A nanobody against a bacterial barstar domain protein, one substitution at a time

The surface this nanobody covers is a mostly helical face of a bacterial barstar (barnase inhibitor) domain-containing protein, where aromatic and aliphatic side chains lie among charged ones. All structures and binding changes below come from computation, not from measurement.

Target sequence: MVHIDANLITDWQTFHSVFAETFGFPKFYGLNMNAWVDCLSYLDDPSAEMSTVHVQPGQTLALVIDNAQSFKHRCPEQFEALVECAAFVNWRVVVAGGAPLLALAFYV

Starting nanobody (VHH): DVQLVESGGGLVQPGGSLRLSCAASGFTFSTSYAGWFRQAPGKEREFIGAISRNGAFTYYEVSEKGRFTISRDNSKNTLYLQMNSLRPEDTAVYYCAAARISGDEIRTAYWGQGTLVTVSS

Computed backbone of the complex, before any changes:
Amino acid sequence: MVHIDANLITDWQTFHSVFAETFGFPKFYGLNMNAWVDCLSYLDDPSAEMSTVHVQPGQTLALVIDNAQSFKHRCPEQFEALVECAAFVNWRVVVAGGAPLLALAFYV
Amino acid sequence: DVQLVESGGGLVQPGGSLRLSCAASGFTFSTSYAGWFRQAPGKEREFIGAISRNGAFTYYEVSEKGRFTISRDNSKNTLYLQMNSLRPEDTAVYYCAAARISGDEIRTAYWGQGTLVTVSS
């Protein structure tokens, strides 16, 4: 599982830097939510080199957002984007009959 | 019960445009994720893109490169796919789908019956 300390996120710049550092996104990471979705869509494929964090095929990564209540209040746009785009990562896999790649966990 | 019904398919010439609609009923559409898929003859079903519950975020498979636009009108329980610059390889049955996915929970997707789009001269 992976923990994100959302107290470190105060804007879009820190959102992207915290996730890029935690997951080891490539240097060409585009600092946008489409790039975020693309990078995390390869958690089960280390050869794609889109992150340094991986799961085995068919397994789900628990992504725990610490301090989520204060994060949601402070950064509602980033919080909504996190929730919605984690679903996009899973959407294509689940509709093809596979297991989700991400399991988002938090209290708000 | 739950139903998704696509419409707007048909025959169109290369370079043309078409707008597909997907009417949802029997569930709370505004709390669902929604998206479009297609399946060409002899091919696997492929993902086109998806839209967030309130429409604020969209995601598109890279191969579509701005030719397609997904939108939704929650007041009409309808999902849309605008297709521009159509090419013969866009010929397929187009499906809408809706699902709710949150946290580590898996939700069953609801699927429409599909609408045929044929692009030929």
């Amino acid at each position: 599982m992976v923990h994100i300390d959302a107290n470190l996120i105060t804007d879009w710049q820190t959102f992207h830097s915290v996730f890029a550092e935690t997951f080891g996104f490539p240097k060409f990471y585009g600092l946008n939510m489409n790039a975020w979705v693309d990078c995390l869509s390869y958690l089960d494929d280390p050869s794609a080199e889109m992150s340094t964090v991986h799961v085995q095929p068919g397994q789900t990564l628990a992504l725990v957002i610490d301090n989520a209540q204060s994060f949601k209040h402070r950064c509602p746009e980033q919080f909504e984007a996190l929730v919605e785009c984690a679903a996009f990562v899973n959407w294509r896999v689940v509709v093809a009959g596979g297991a989700p790649l991400l399991a988002l966990a938090f209290y708000v | 019960d739950v139903q998704l019904v696509e419409s707007g398919g048909g025959l169109v010439q290369p370079g043309g445009s078409l707008r597909l609609s997907c009417a949802a009923s029997g569930f709370t559409f505004s709390t669902s994720y929604a998206g479009w898929f297609r399946q060409a003859p002899g091919k696997e079903r492929e993902f086109i893109g998806a839209i967030s519950r309130n429409g604020a975020f969209t995601y598109y498979e890279v191969s579509e490169k701005g030719r397609f636009t997904i939108s939704r009108d929650n007041s009409k329980n309808t999902l849309y796919l605008q297709m521009n610059s159509l090419r013969p390889e866009d010929t397929a049955v187009y499906y809408c789908a809706a699902a709710r996915i949150s946290g580590d929970e898996i939700r069953t997707a609801y699927w429409g019956q599909g609408t045929l789009v044929t692009v030929s001269s």

Numbering is sequential along each chain, not an antibody scheme. At the start, binder Tyr33 in CDR1 and Ala50, Arg53, Phe57 and Tyr59 in CDR2 cover the area around target Glu84 and Phe88, while CDR3 and several framework residues face target Trp91, Arg92 and Val95. Each trial makes one substitution in the baseline, meaning the best design so far.

Trial 1. Once A97M is introduced, the nanobody becomes a much weaker binder in the prediction. Ala97, at the base of CDR3, rests against target Trp91, and with methionine there the complex cannot be modelled reliably. The likely reason is that the indole ring leaves room for a methyl group but not for a long side chain. The starting design remains the baseline.

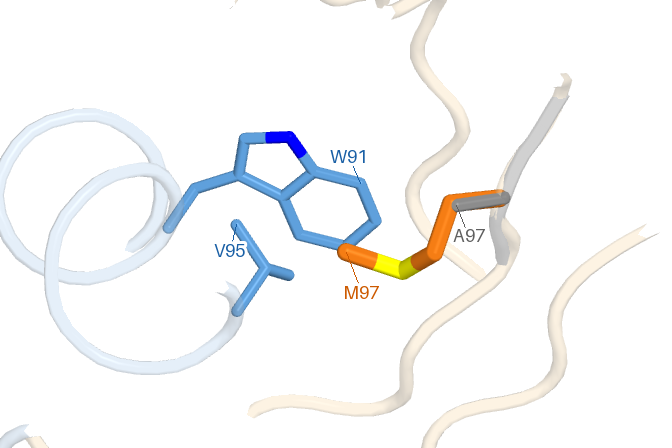
A97M laid onto the earlier design's pose, with the old side chain gray, the new one orange and target Trp91 and Val95 blue. Only one of the repeated predictions is pictured each time, with dashes for its possible hydrogen bonds; the text goes by what most predictions agree on, which may be fewer bonds.

Trial 2. If you make G103R, predicted binding to the target goes up. Gly103 in CDR3 has no consistent partner, whereas arginine just reaches target Ala103, Leu104 and Phe106. Elsewhere, the backbone of binder Tyr60 gains a hydrogen bond to target Asn34. The longer side chain may extend the interface, although such light contact is only a partial explanation. G103R joins the baseline.

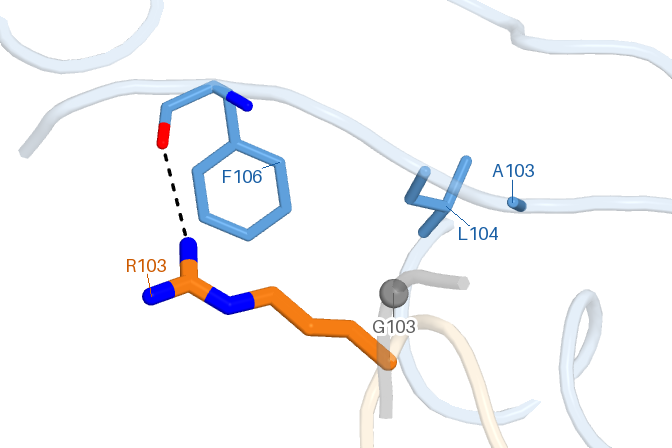
G103R beside target Ala103, Leu104 and Phe106.

Trial 3. If A50K is made, the nanobody is expected to bind far worse. Ala50 in CDR2 sits against target Phe88 and Trp91, and the lysine variant has no dependable docked position. A long, charged side chain probably finds neither space nor water beside those two rings, so alanine stays.

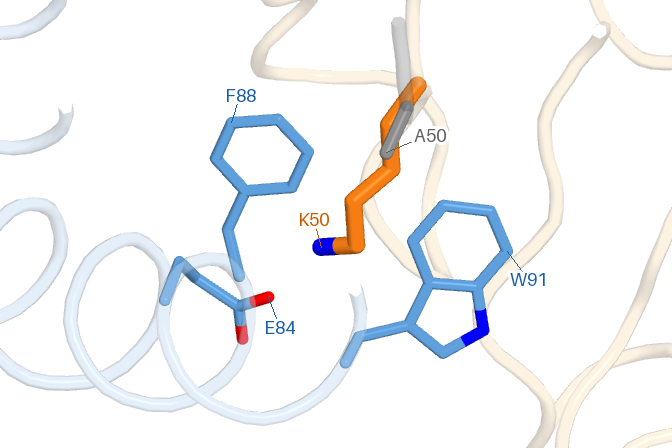
A50K with target Glu84, Phe88 and Trp91.

Trial 4. Once Y59D is introduced, the design becomes a far weaker binder in the model. Tyr59 in CDR2 lies against target Asn34, Val37, Asp38 and Phe88 and hydrogen bonds to Asp38 and Arg92. Aspartate keeps the Phe88 contact and forms a salt bridge with Arg92, but gives up the rest, and binder Tyr60 loses its backbone bond. One charge pair apparently cannot replace the ring, especially with the target's acidic Asp38 nearby.

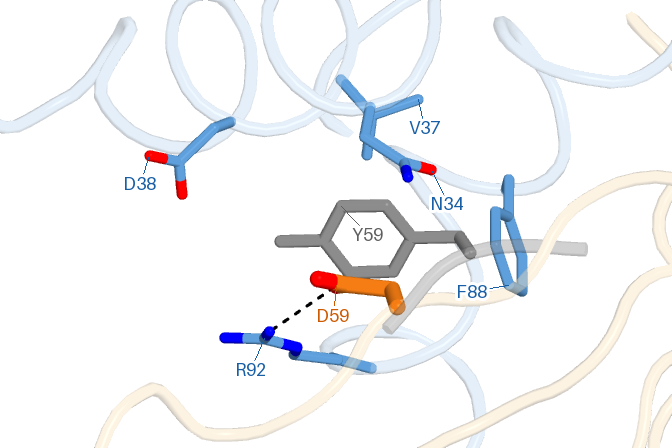
Y59D among target Asn34, Val37, Asp38, Phe88 and Arg92.

Trial 5. If you make D104S, computed binding goes up. Asp104 in CDR3 makes no lasting contact, while serine brushes target Asn90, Leu102, Ala103 and Leu104. A small, neutral side chain is plausibly easier than a carboxylate to bring near this largely nonpolar patch. The baseline now carries G103R and D104S.

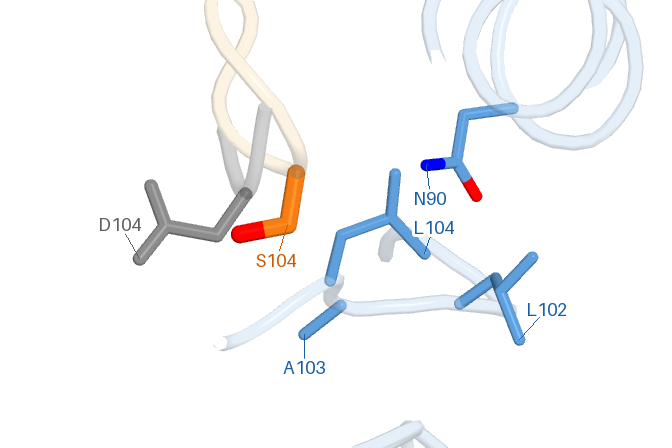
D104S next to target Asn90, Leu102, Ala103 and Leu104.

Trial 6. If R53L is made, the nanobody is predicted to bind much worse. Arg53 in CDR2 forms a salt bridge with target Glu84, which leucine only grazes. Leucine offers a carboxylate neither positive charge nor a hydrogen bond donor, which probably explains the loss. Arginine is kept.

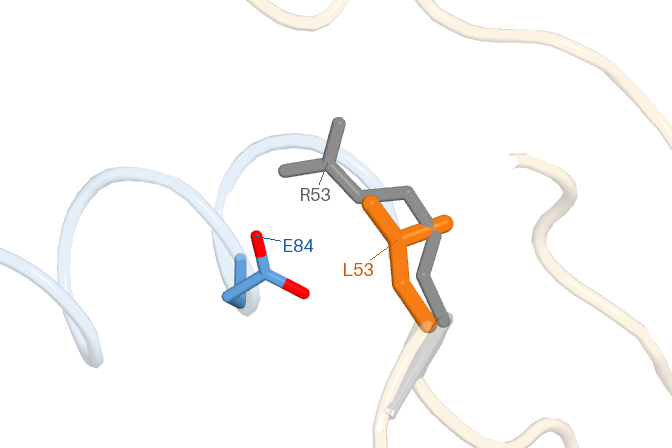
R53L and target Glu84.

Trial 7. Once F57S is introduced, the prediction is a much weaker binder. Phe57 in CDR2 spreads across target Glu80, Ala81, Glu84, Cys85 and Phe88, and the serine variant yields no trustworthy complex. Even glutamates have nonpolar stems for a ring to lie on, and serine is presumably too small to cover this stretch of helix.

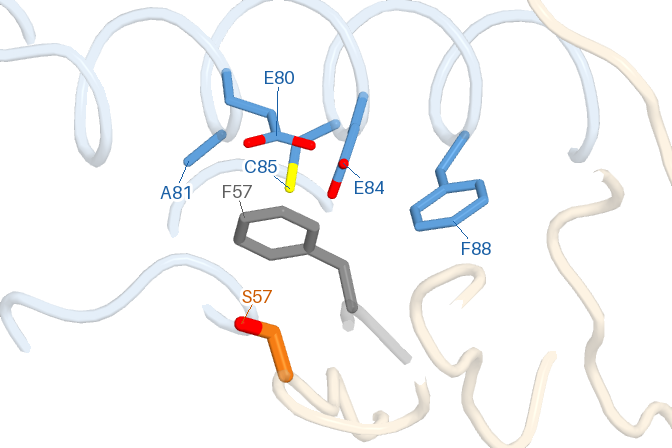
F57S with target Glu80, Ala81, Glu84, Cys85 and Phe88.

Trial 8. If you make Y59F, modelled binding goes down sharply. Phenylalanine touches the same target residues as tyrosine but cannot hydrogen bond to Asp38 or Arg92. A bond that the current baseline makes from binder Arg103 to the backbone of target Phe106 also disappears. Because only the hydroxyl is removed, this is good reason to infer that its hydrogen bonds matter in their own right.

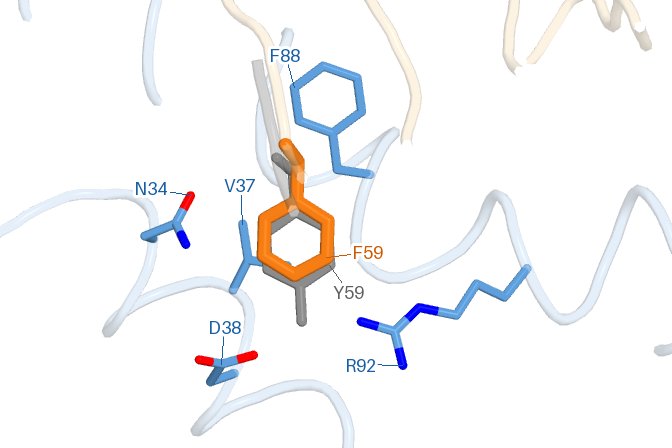
Y59F beside target Asn34, Val37, Asp38, Phe88 and Arg92.

Trial 9. If S104W is made, the nanobody is expected to bind worse. Serine's light contacts with target Asn90 and Leu102 through Leu104 give way to a tryptophan with no settled partner, and binder Arg103 again loses its hydrogen bond. The bulky ring may disturb how CDR3 lies on the target. Serine stays.

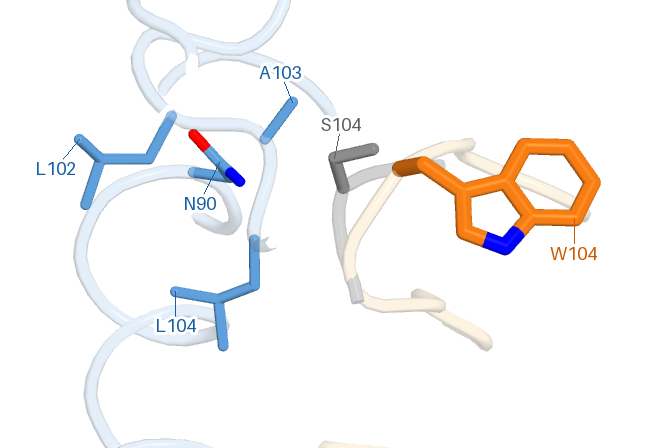
S104W with target Asn90, Leu102, Ala103 and Leu104.

Trial 10. Once Y33D is introduced, the design is computed to be a far weaker binder. Tyr33 in CDR1 hydrogen bonds to target Glu84 and leans on Glu84, Ala87 and Trp91. The aspartate variant cannot be placed with confidence. It probably suffers both from lost nonpolar contact and from putting a negative charge near Glu84.

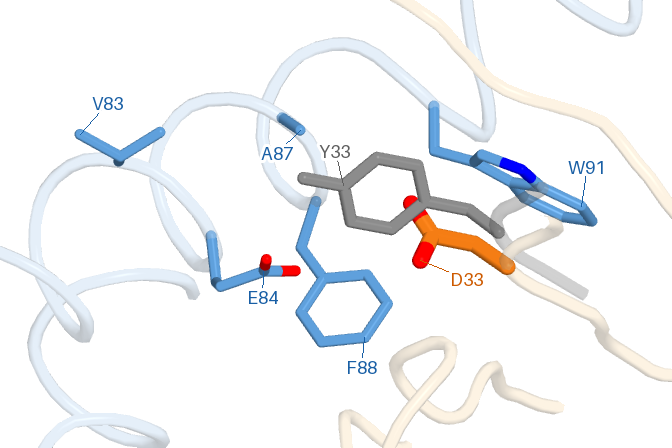
Y33D facing target Val83, Glu84, Ala87, Phe88 and Trp91.

Trial 11. If you make Y59Q, predicted binding goes down. Glutamine still touches target Val37 and Phe88, but exchanges the hydrogen bonds to Asp38 and Arg92 for one to Ser41. Other contacts shift too: the backbone of binder Thr58 gains a bond to target Asn34, while binder Asn54 loses one to target Glu80. The new bonds may partly compensate, but tyrosine remains in the baseline.

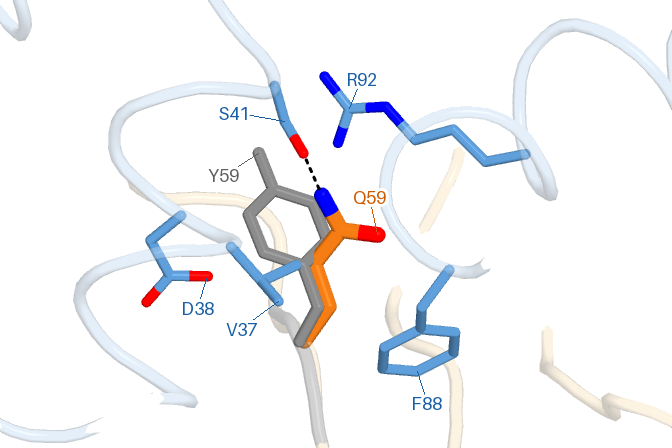
Y59Q with target Val37, Asp38, Ser41, Phe88 and Arg92, the old binder laid onto the new pose.

Trial 12. If F57Y is made, the model has the nanobody binding worse. Tyrosine keeps the contacts with target Glu80, Ala81, Glu84 and Phe88 but loses Cys85, and its hydroxyl gains no hydrogen bond to the target. An unpartnered polar group may nudge the ring out of its preferred seat.

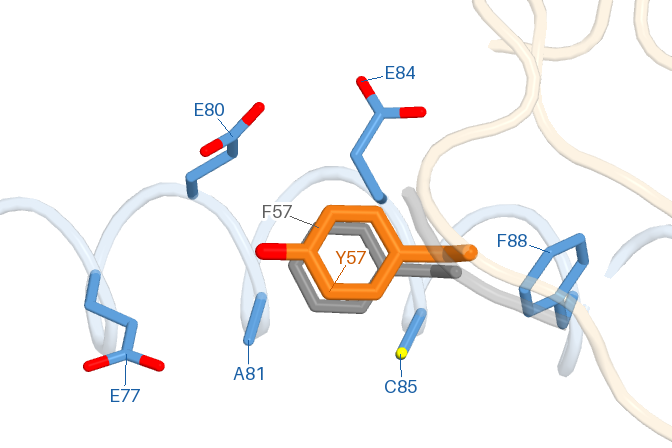
F57Y against target Glu77, Glu80, Ala81, Glu84, Cys85 and Phe88.

Trial 13. Once A99Q is introduced, the nanobody is predicted to become a weaker binder. Ala99 in CDR3 touches target Trp91. Glutamine reaches Val95 as well, yet binder Arg103 loses its bond to target Phe106. The added contact may not repay the cost of putting an amide against nonpolar residues, and alanine is retained.

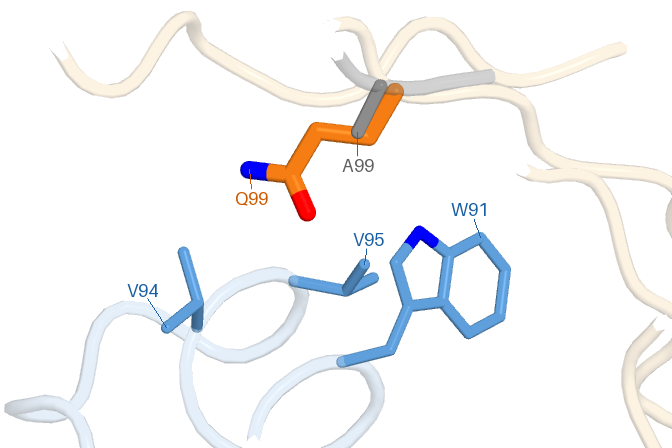
A99Q near target Trp91, Val94 and Val95.

Trial 14. If you make Y59A, computed binding drops steeply. Of tyrosine's packing and hydrogen bonds, only a faint contact with target Val37 remains. Binder Ser52, Asn54 and Phe57 also lose contacts with target Glu84 or Glu80, while Phe57 picks up target Met33. This suggests that Tyr59 helps position the rest of CDR2.

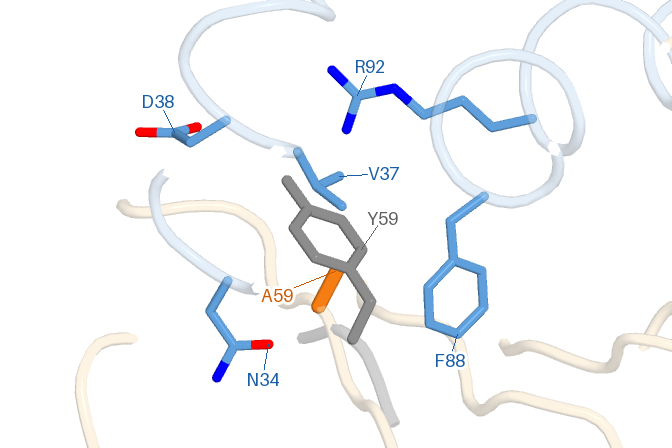
Y59A with target Asn34, Val37, Asp38, Phe88 and Arg92.

Trial 15. If Y59V is made, the nanobody is expected to bind much worse. Valine preserves packing with target Asn34, Val37 and Phe88, but no longer engages Asp38 or Arg92. As with phenylalanine, nonpolar contact alone seems insufficient at this position.

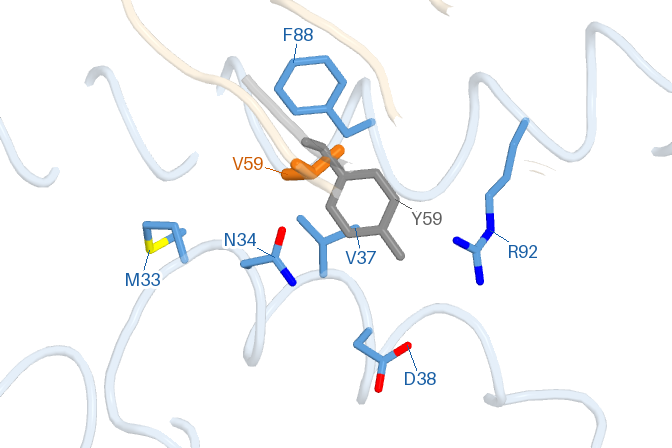
Y59V among target Met33, Asn34, Val37, Asp38, Phe88 and Arg92.

Trial 16. Once F57A is introduced, the modelled nanobody becomes a far weaker binder. The ring that spans the target helix from Glu80 to Phe88 is gone, and no reliable binding arrangement emerges. Since alanine and serine fare alike, the missing ring is a likelier cause than serine's polarity.

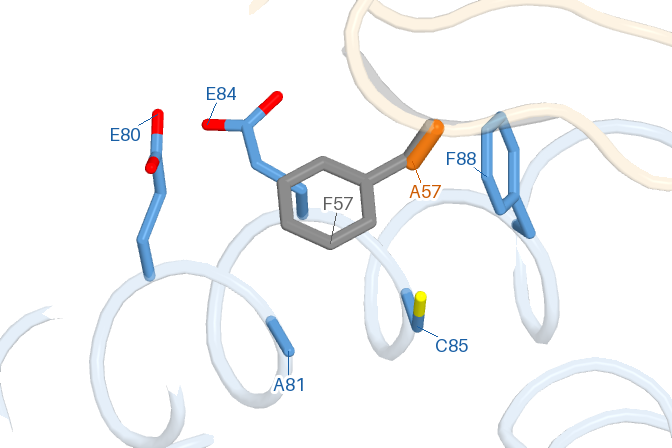
F57A laid onto the earlier design's pose, with target Glu80, Ala81, Glu84, Cys85 and Phe88.

Trial 17. If you make Y59L, predicted binding falls a long way. Leucine contacts target Val37, Asp38 and Phe88 but lacks tyrosine's hydrogen bonds, and neighbouring CDR2 residues lose contacts with target Glu80 and Glu84. New hydrogen bonds from binder Tyr33 to target Glu84 and Trp91 apparently do not make up the difference, so the baseline is unchanged.

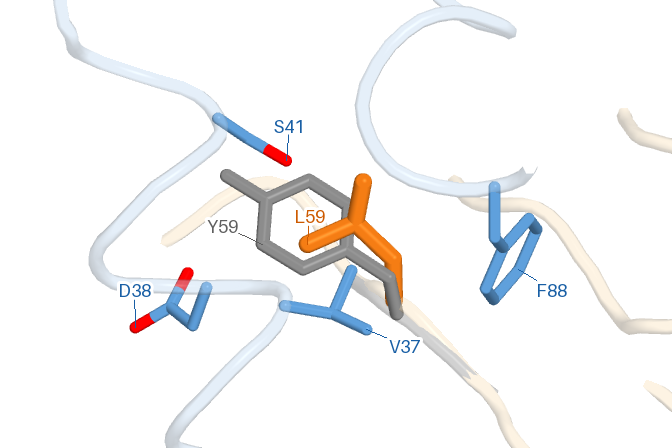
Y59L with target Val37, Asp38, Ser41 and Phe88, the old binder laid onto the new pose.

Trial 18. If Y33I is made, the nanobody is predicted to bind far better. Isoleucine gives up tyrosine's contacts with target Glu84 and Ala87, hydrogen bond included, and sits against Phe88 and Trp91. Binder Arg53 gains packing with target Glu84, binder Ser104 with target Leu104, and binder Phe57 with target Trp12. Meanwhile Phe57 leaves target Glu84 and Cys85, and binder Phe47 leaves target Trp91. A compact hydrophobic side chain may fit the two aromatic rings better and let its neighbours resettle. Y33I is carried forward.

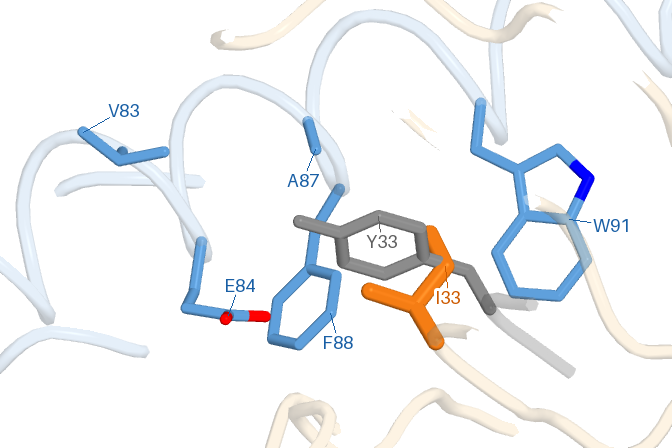
Y33I facing target Val83, Glu84, Ala87, Phe88 and Trp91.

The best design overall combines Y33I, G103R and D104S. It has a confidently modelled interface and is predicted to bind far better than the start.

Final nanobody: DVQLVESGGGLVQPGGSLRLSCAASGFTFSTSIAGWFRQAPGKEREFIGAISRNGAFTYYEVSEKGRFTISRDNSKNTLYLQMNSLRPEDTAVYYCAAARISRSEIRTAYWGQGTLVTVSS

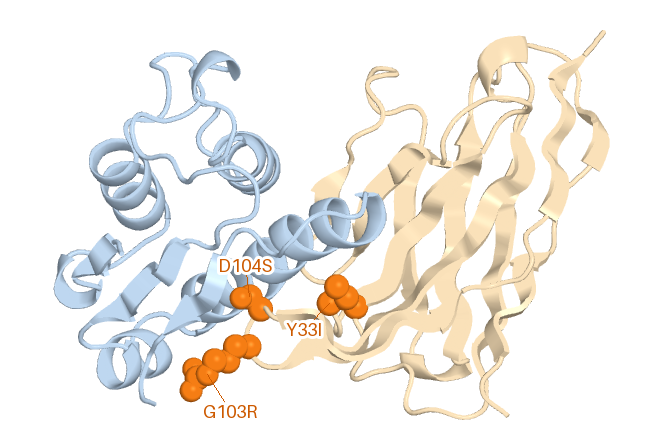
The whole final complex, with the target pale blue, the binder pale orange and the side chains changed by Y33I, G103R and D104S as orange spheres.

For this target, the predictions favor a snug, nonpolar fit over its Phe88 and Trp91: isoleucine at binder position 33 and alanines at 50, 97 and 99. In CDR2 they favor Arg53 to pair with target Glu84, an unadorned phenyl ring at 57, and Tyr59, which supplies both packing and hydrogen bonds to target Asp38 and Arg92. In CDR3 they favor arginine at 103, which in the final model bonds to the backbone of target Phe106, and a small, neutral serine at 104. Framework Phe37, Phe47, Glu61 and Trp111 also contact the target, but their importance is untested.

The predictions argue against longer side chains at the three alanines, aspartate at 33, 59 or 104, tryptophan at 104, and losing the charge at 53 or the ring at 57. They also advise against treating phenylalanine and tyrosine as interchangeable: the hydroxyl is favored at 59, where it has partners on the target, and disfavored at 57, where it finds none.